# Designing a nanobody against an AbiEi antitoxin

A tryptophan, set on a strand of the target, lies at the center of the site we are looking at. The target is an AbiEi antitoxin from Burkholderiales, a transcriptional regulator of a type IV toxin–antitoxin system, and our binder is a nanobody.

Here is the target: MRKGQGMKKNSSQIVLDAVNEQHAAQKIATRETLEVATGLKRSVLDDRLAVLVDRGEIWRVKAGVFMPAPTFAPPRAVSVTMLPGGATKVEIGDHCLELTPAEARMLAKTIRGHAQEFDRIEAE

And here is the starting nanobody: QVQLQESGGGLVQAGGSLKLSCTASGLTSSIVQMGWFRQIARKKREFVASIRWSGGPPNYLDSVKGRFIISRDDAKNTLYLQMNSLKPEDTAVYYCAAQERTEKGSSDGGKTYWGQGTQVTVSS

The two are predicted to dock like this:
């Protein structure tokens, strides 16, 4: 029995991957180059491109020409620990910082507004 | 008719800041995203930042993350780009863009509207 048979890649994801790959290769992603790269029927390709544009995952920069809208990398783990003696340890992925109490307070005040802005945008 | 007008460009020393504005008229509920692109002389236009009109986190070109902040004021139909810690390689003509939703049955994606551009020059 062949492994992976029955696993399907979403055709929108196939198109998005092709746009990203062509952009990373410094090629111009066109309807024609995407048709060749994906092997999709023109009608399916056009439909998936429309979906990706409407989601804001790509831009149609002119007729038949597409560019990706780069996204953030997946979030790394974040942890915050109060250490004996009052220092704060902040860990993000493989990075570690030790903050004084004053630094921890300043950091919290400084980035609080970004979190509030993201919450406001998502509620809309 | 959607019309976009950029302002706020100019000459600034490396390390300095500028805030670009894009005032839009004729926007309809069919706009799904707005953003900033830039064109360095003799190079292809490149994506800089975008925001989905429905909300969600902005997208940024990797080289500008942490230095540039895109935002909008819905009451004024204005898109902003706060540019901090400017470098000579940020020198370019900056264009505002608005992406229309793809119309049902269209073989192309929705139309993209472009401003006339505003020059940003960063001297060393």
């Amino acid at each position: 029995m062949r492994k992976g048979q029955g696993m399907k890649k979403n055709s929108s994801q196939i198109v998005l991957d092709a746009v990203n790959e062509q952009h990373a290769a410094q090629k111009i992603a066109t309807r024609e180059t995407l048709e060749v790269a994906t092997g999709l029927k023109r009608s399916v390709l056009d439909d998936r491109l429309a979906v990706l544009v409407d989601r804001g995952e790509i831009w149609r920069v002119k007729a038949g020409v597409f560019m990706p809208a780069p996204t953030f990398a997946p979030p790394r783990a974040v942890s915050v620990t109060m250490l004996p003696g009052g220092a704060t340890k902040v860990e993000i992925g493989d990075h570690c910082l030790e903050l004084t109490p004053a630094e921890a307070r300043m950091l919290a005040k400084t980035i609080r507004g970004h979190a509030q802005e993201f919450d406001r945008i998502e509620a809309e | 008719q959607v019309q976009l007008q950029e302002s706020g460009g100019g000459l600034v020393q490396a390390g300095g800041s500028l805030k670009l504005s894009c005032t839009a008229s004729g926007l309809t509920s069919s706009i799904v995203q707005m953003g900033w692109f830039r064109q360095i002389a003799r190079k292809k236009r490149e994506f800089v930042a975008s925001i989905r009109w429905s909300g969600g986190p902005p997208n940024y070109l990797d080289s500008v993350k942490g230095r540039f902040i895109i935002s909008r004021d819905d009451a004024k139909n204005t898109l902003y780009l706060q540019m901090n810690s400017l470098k000579p390689e940020d020198t370019a003509v900056y264009y505002c863009a608005a992406q229309e939703r793809t119309e049902k049955g269209s073989s192309d994606g929705g139309k993209t509207y472009w401003g006339q551009g505003t020059q940003v020059t960063v001297s060393s």

That tryptophan is W59, and the nanobody surrounds it with side chains from all three CDR loops and the framework. Numbering runs sequentially along each chain, with no antibody scheme. Every structure and change in binding here comes from a computer model judging predicted interfaces, and none is measured. Each round mutates the working design, the best one so far.

Round 1. We begin with Q33→A + K111→P, and the design ranks far worse. In CDR1, Q33 lies against target W59 and hydrogen-bonds to it and to the I58 backbone, while K111 in CDR3 only grazes target R60. The variant cannot be placed reliably. Proline may distort CDR3, but we cannot separate the two mutations, and we keep neither.

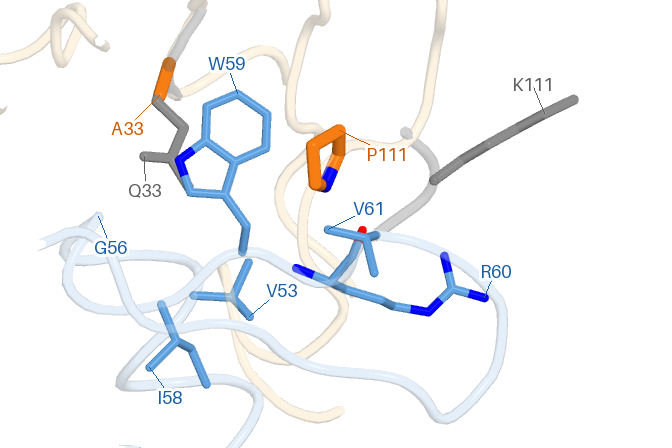
Q33→A + K111→P, overlaid on the earlier pose near target I58, W59 and R60, with old side chains gray, new ones orange and target residues blue. Dashes in these pictures mark polar contacts in a single prediction; a bond that most other predictions lack is treated as absent in the text.

Round 2. With W53→L + G110→Y, predicted binding is improved. Binder position 53, in CDR2, has no consistent contact before or after. In CDR3, Y110 keeps glycine's backbone hydrogen bond to target R60, covers A50, V53 and D54, and hydrogen-bonds to D54 and the A50 backbone. Binder R101, S106 and S107 gain polar contacts as T102 loses its hold. The tyrosine's added surface is the likelier cause, though it is not tested alone. Both mutations enter the working design.

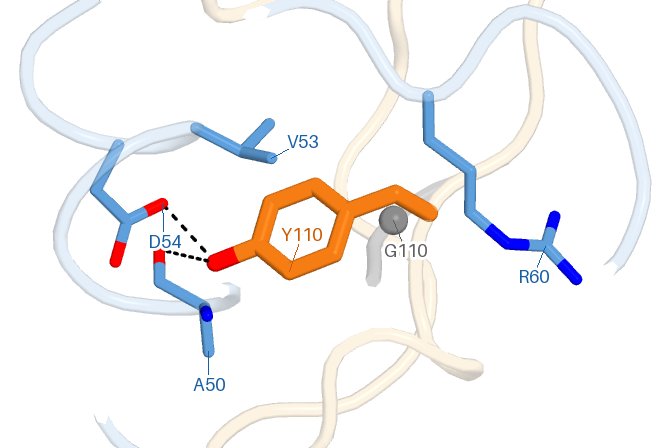
G110→Y beside target A50, V53, D54 and R60.

Round 3. G105→L + S106→N greatly reduces predicted binding. In CDR3, G105 skims target D46 and A50, and S106 hydrogen-bonds to D46. No dependable pose emerges, so we can only suspect that larger residues crowd this turn or that it needs glycine's flexibility.

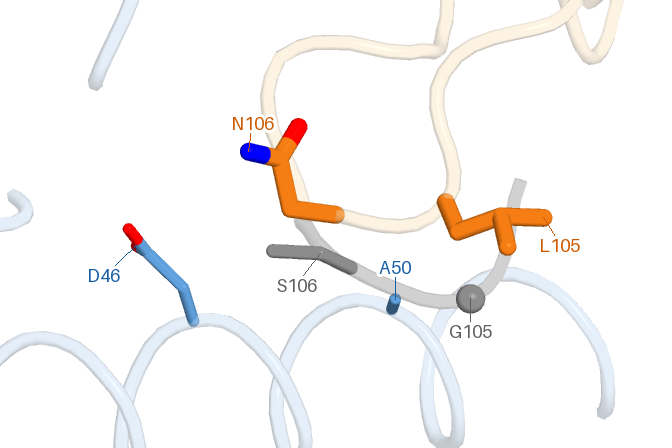
G105→L + S106→N near target D46 and A50.

Round 4. T112→N ranks worse. This CDR3 threonine rests against target W59 and hydrogen-bonds to the R60 backbone. Asparagine keeps that bond and adds contacts with R60 and V61, but leaves W59, and binder D108 loses its salt bridge to R60. Threonine's methyl-bearing branch probably suits the tryptophan better than an amide does.

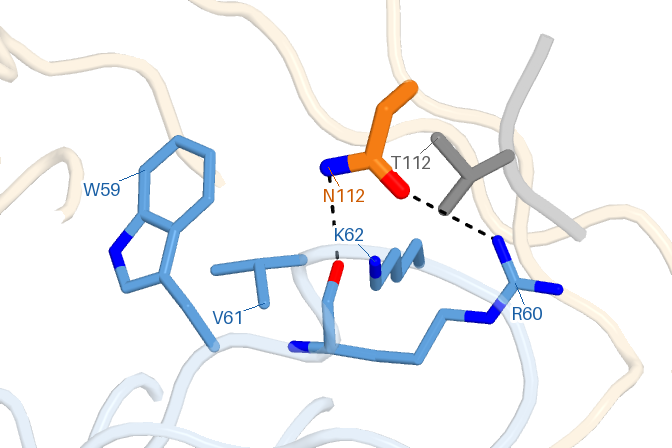
T112→N among target W59, R60, V61 and K62.

Round 5. R101→K + S106→V leaves predicted binding essentially unchanged. Lysine preserves CDR3's salt bridge to target D54, suggesting that either positive side chain serves. Valine gives up the hydrogen bond to target D46, while other contacts come and go. That bond seems dispensable in this pairing, but the working design stays as it is.

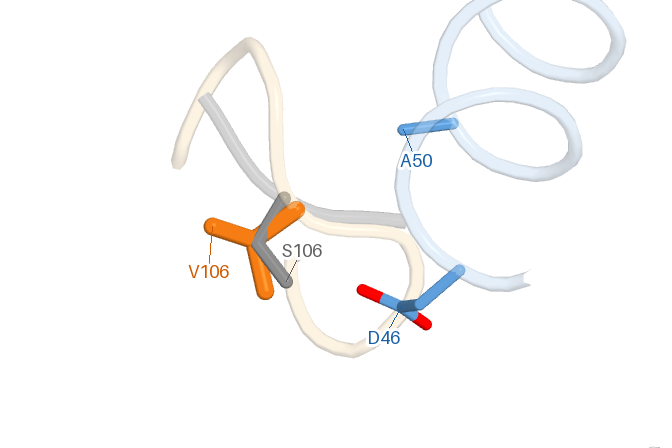
S106→V near target D46 and A50, with the old binder overlaid on the new pose.

Round 6. Next is R52→H + S107→N, which ranks far worse. R52 in CDR2 leans on target R55 and G56. S107 in CDR3 hydrogen-bonds to target R31, D46 and R60 through its side chain or backbone, and nestles against L49 and F66. Asparagine may not fit that niche, but with two mutations and no trustworthy pose, the cause stays open.

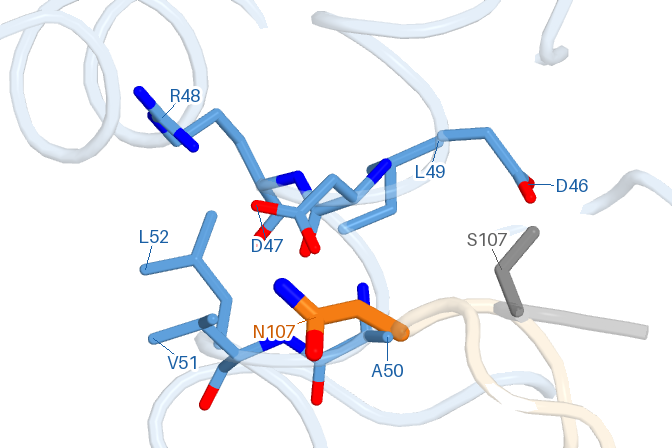
S107→N, overlaid on the earlier pose near target D46, L49 and A50.

Round 7. A97→I sharply reduces predicted binding. This alanine, at the base of CDR3, touches target W59 directly. The model cannot settle on a placement for the variant, plausibly because a branched side chain takes up room the tryptophan needs.

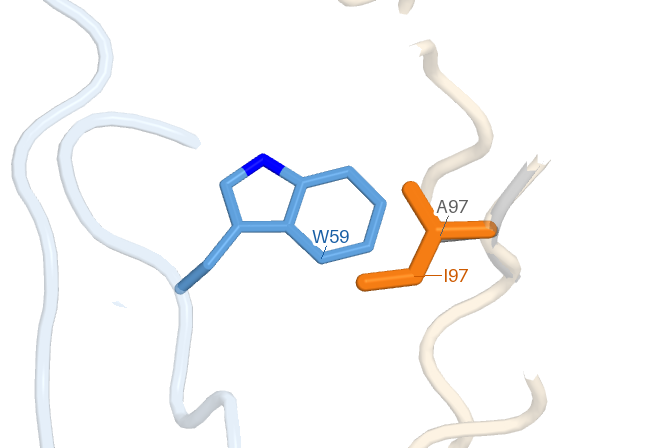
A97→I, overlaid on the earlier pose beside target W59.

Round 8. With S106→E, the design ranks worse. Serine's hydrogen bond to target D46 gives way to a negative charge close to that same aspartate, and neighboring binder S107 loses its backbone bond to D46. Repulsion between the two carboxylates is a reasonable explanation.

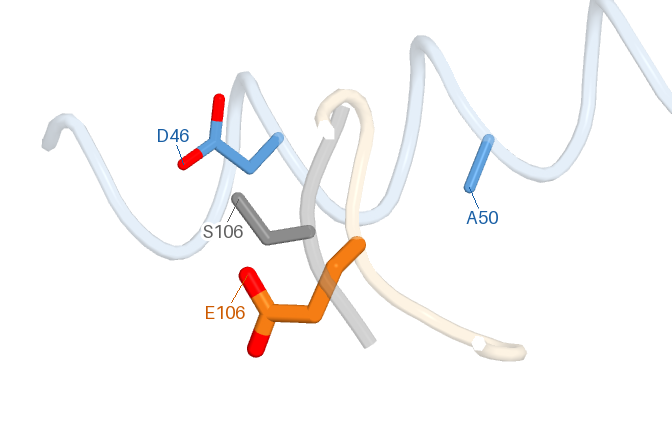
S106→E near target D46 and A50.

Round 9. G35→P + Y110→D ranks far worse. G35 in CDR1 only brushes target W59, whereas Y110 spreads across the helix carrying target D54. There is no reliable pose to inspect. Aspartate would replace the ring with a charge that repels D54, and proline could disturb the nanobody's fold, so either might be responsible.

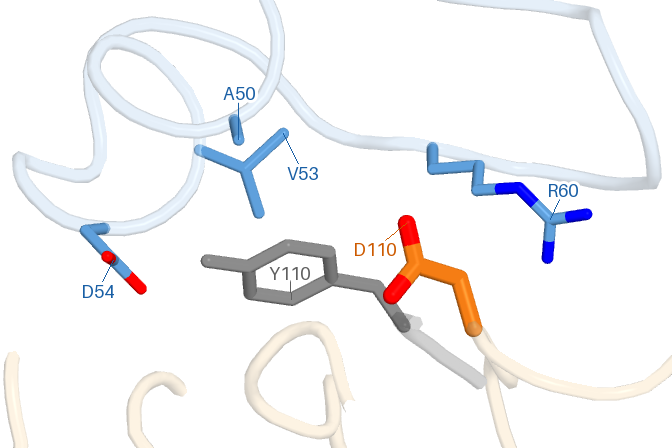
Y110→D, overlaid on the earlier pose near target A50, V53, D54 and R60.

Round 10. Q33→S + T102→L improves predicted binding. Serine still touches target W59 but drops glutamine's hydrogen bonds, so those appear unnecessary. Position 102 in CDR3 has no lasting contact as either residue. Elsewhere, binder N59 and W114 gain hydrogen bonds to the target backbone at A69 and V61, respectively, while Y110 loses its bond to A50. The nanobody may be seated more comfortably, though neither mutation can take sole credit. We carry both forward.

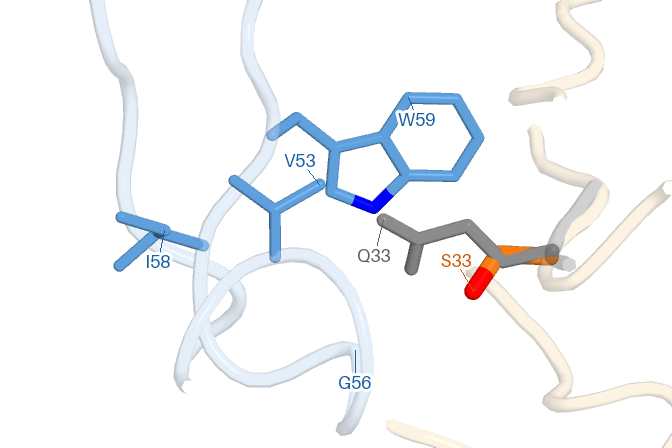
Q33→S near target V53, G56, I58 and W59.

Round 11. After R52→S, predicted binding is greatly reduced. Arginine lies along target R55 and G56, while serine makes no sustained contact, and binder N59 loses its bond to the target A69 backbone. Since the arginine forms no salt bridge here, its long reach is probably what matters.

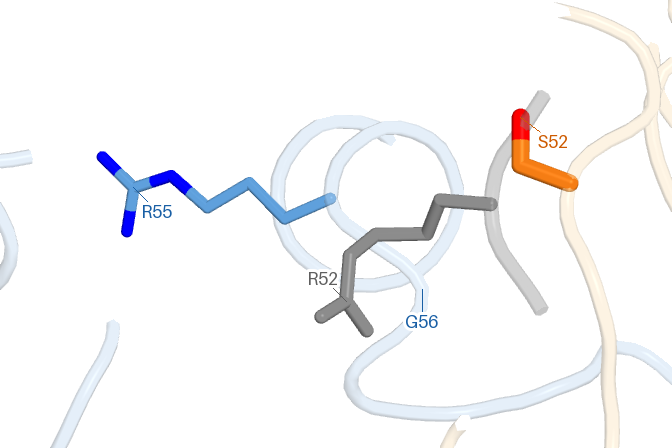
R52→S beside target R55 and G56.

Round 12. A98→V ranks better and joins the working design. Both residues make only glancing contact with target W59, so direct packing does not explain the gain. Next door in CDR3, Q99 acquires a hydrogen bond to the target I58 backbone. Valine favors extended backbone shapes and may steady the base of the loop.

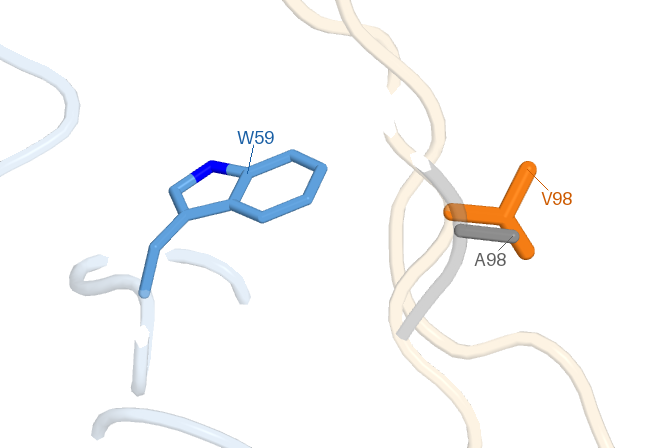
A98→V near target W59.

Round 13. S50→L ranks far worse. Like serine, leucine at this CDR2 position touches target W59. But binder R52 comes away from target R55 and G56, and binder F37 from V61, as new contacts form at target Q26 and F72. The extra bulk seems to push the nanobody out of its close fit.

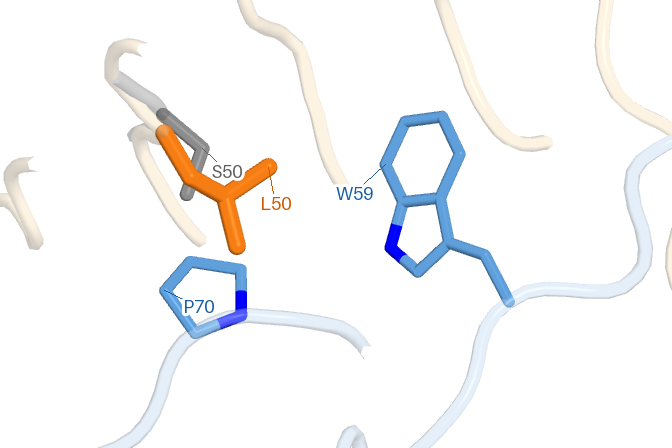
S50→L near target W59 and P70, with the old binder overlaid on the new pose.

Round 14. S50→V + R101→Y brings a large reduction in predicted binding. Valine adds bulk where serine meets target W59, and tyrosine cannot supply the charge for the salt bridge to target D54. Both are plausible costs, but the variant's placement is too uncertain to tell us more.

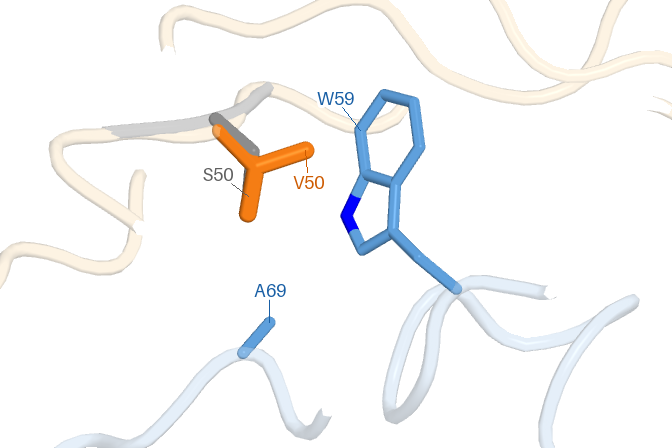
S50→V, overlaid on the earlier pose near target W59 and A69.

Round 15. With S106→M, the design ranks far worse. Methionine loses the hydrogen bond to target D46 and finds no stable partner. The pose shifts, and binder S107 loses its packing against target L49 and its backbone bond to R60. Because valine also gives up the D46 bond in round 5 without a net penalty, methionine's length is the likelier problem.

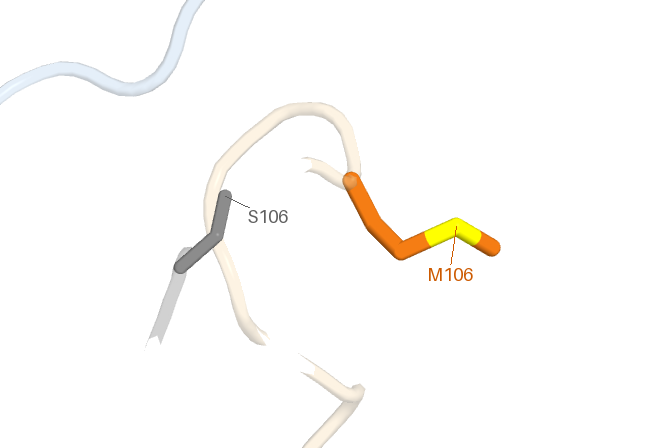
S106→M, with the old binder overlaid on the new pose and no target residue near enough to draw.

Round 16. D108→K strongly reduces predicted binding. This CDR3 aspartate forms salt bridges with target R31 and R60. The variant has no convincing pose, consistent with putting a positive charge between two arginines.

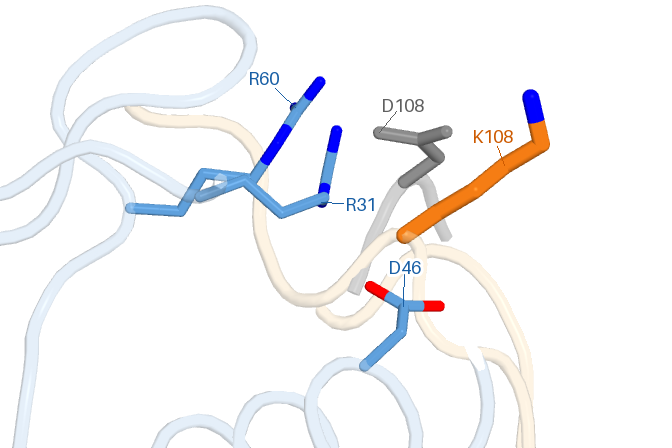
D108→K, overlaid on the earlier pose near target R31, D46 and R60.

The best design overall comes from round 12 and carries Q33→S + W53→L + A98→V + T102→L + G110→Y. It ranks far better than the start, with moderate confidence in its predicted interface.

Here is its sequence: QVQLQESGGGLVQAGGSLKLSCTASGLTSSIVSMGWFRQIARKKREFVASIRLSGGPPNYLDSVKGRFIISRDDAKNTLYLQMNSLKPEDTAVYYCAVQERLEKGSSDGYKTYWGQGTQVTVSS

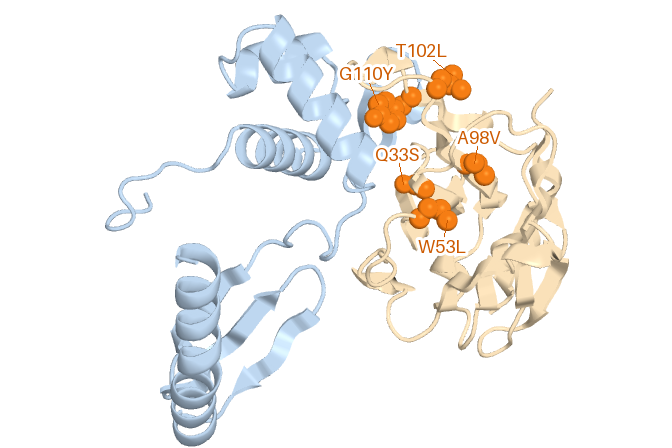
The whole final complex, with the target pale blue, the binder pale orange and side chains that differ from the start as orange spheres.

So what does this target want? Around its W59, the predictions favor a close-fitting cradle: aromatic binder F37 and F47, small residues at 33, 50 and 97, and threonine at 112. Binder Q99, T112 and W114 hydrogen-bond to the backbone of that target strand, with V98 perhaps helping indirectly, and a long R52 reaches target R55 and G56.

Along the neighboring helix, they favor designs with binder Y110 over target A50, V53 and D54, a positive residue at 101 facing D54, and compact residues from 105 to 107. Binder 108 is best kept negative, to pair with target R31 and R60.

The predictions argue against extra bulk at binder 50 or 97, a short side chain at 52, a long or acidic one at 106, and a positive charge at 108.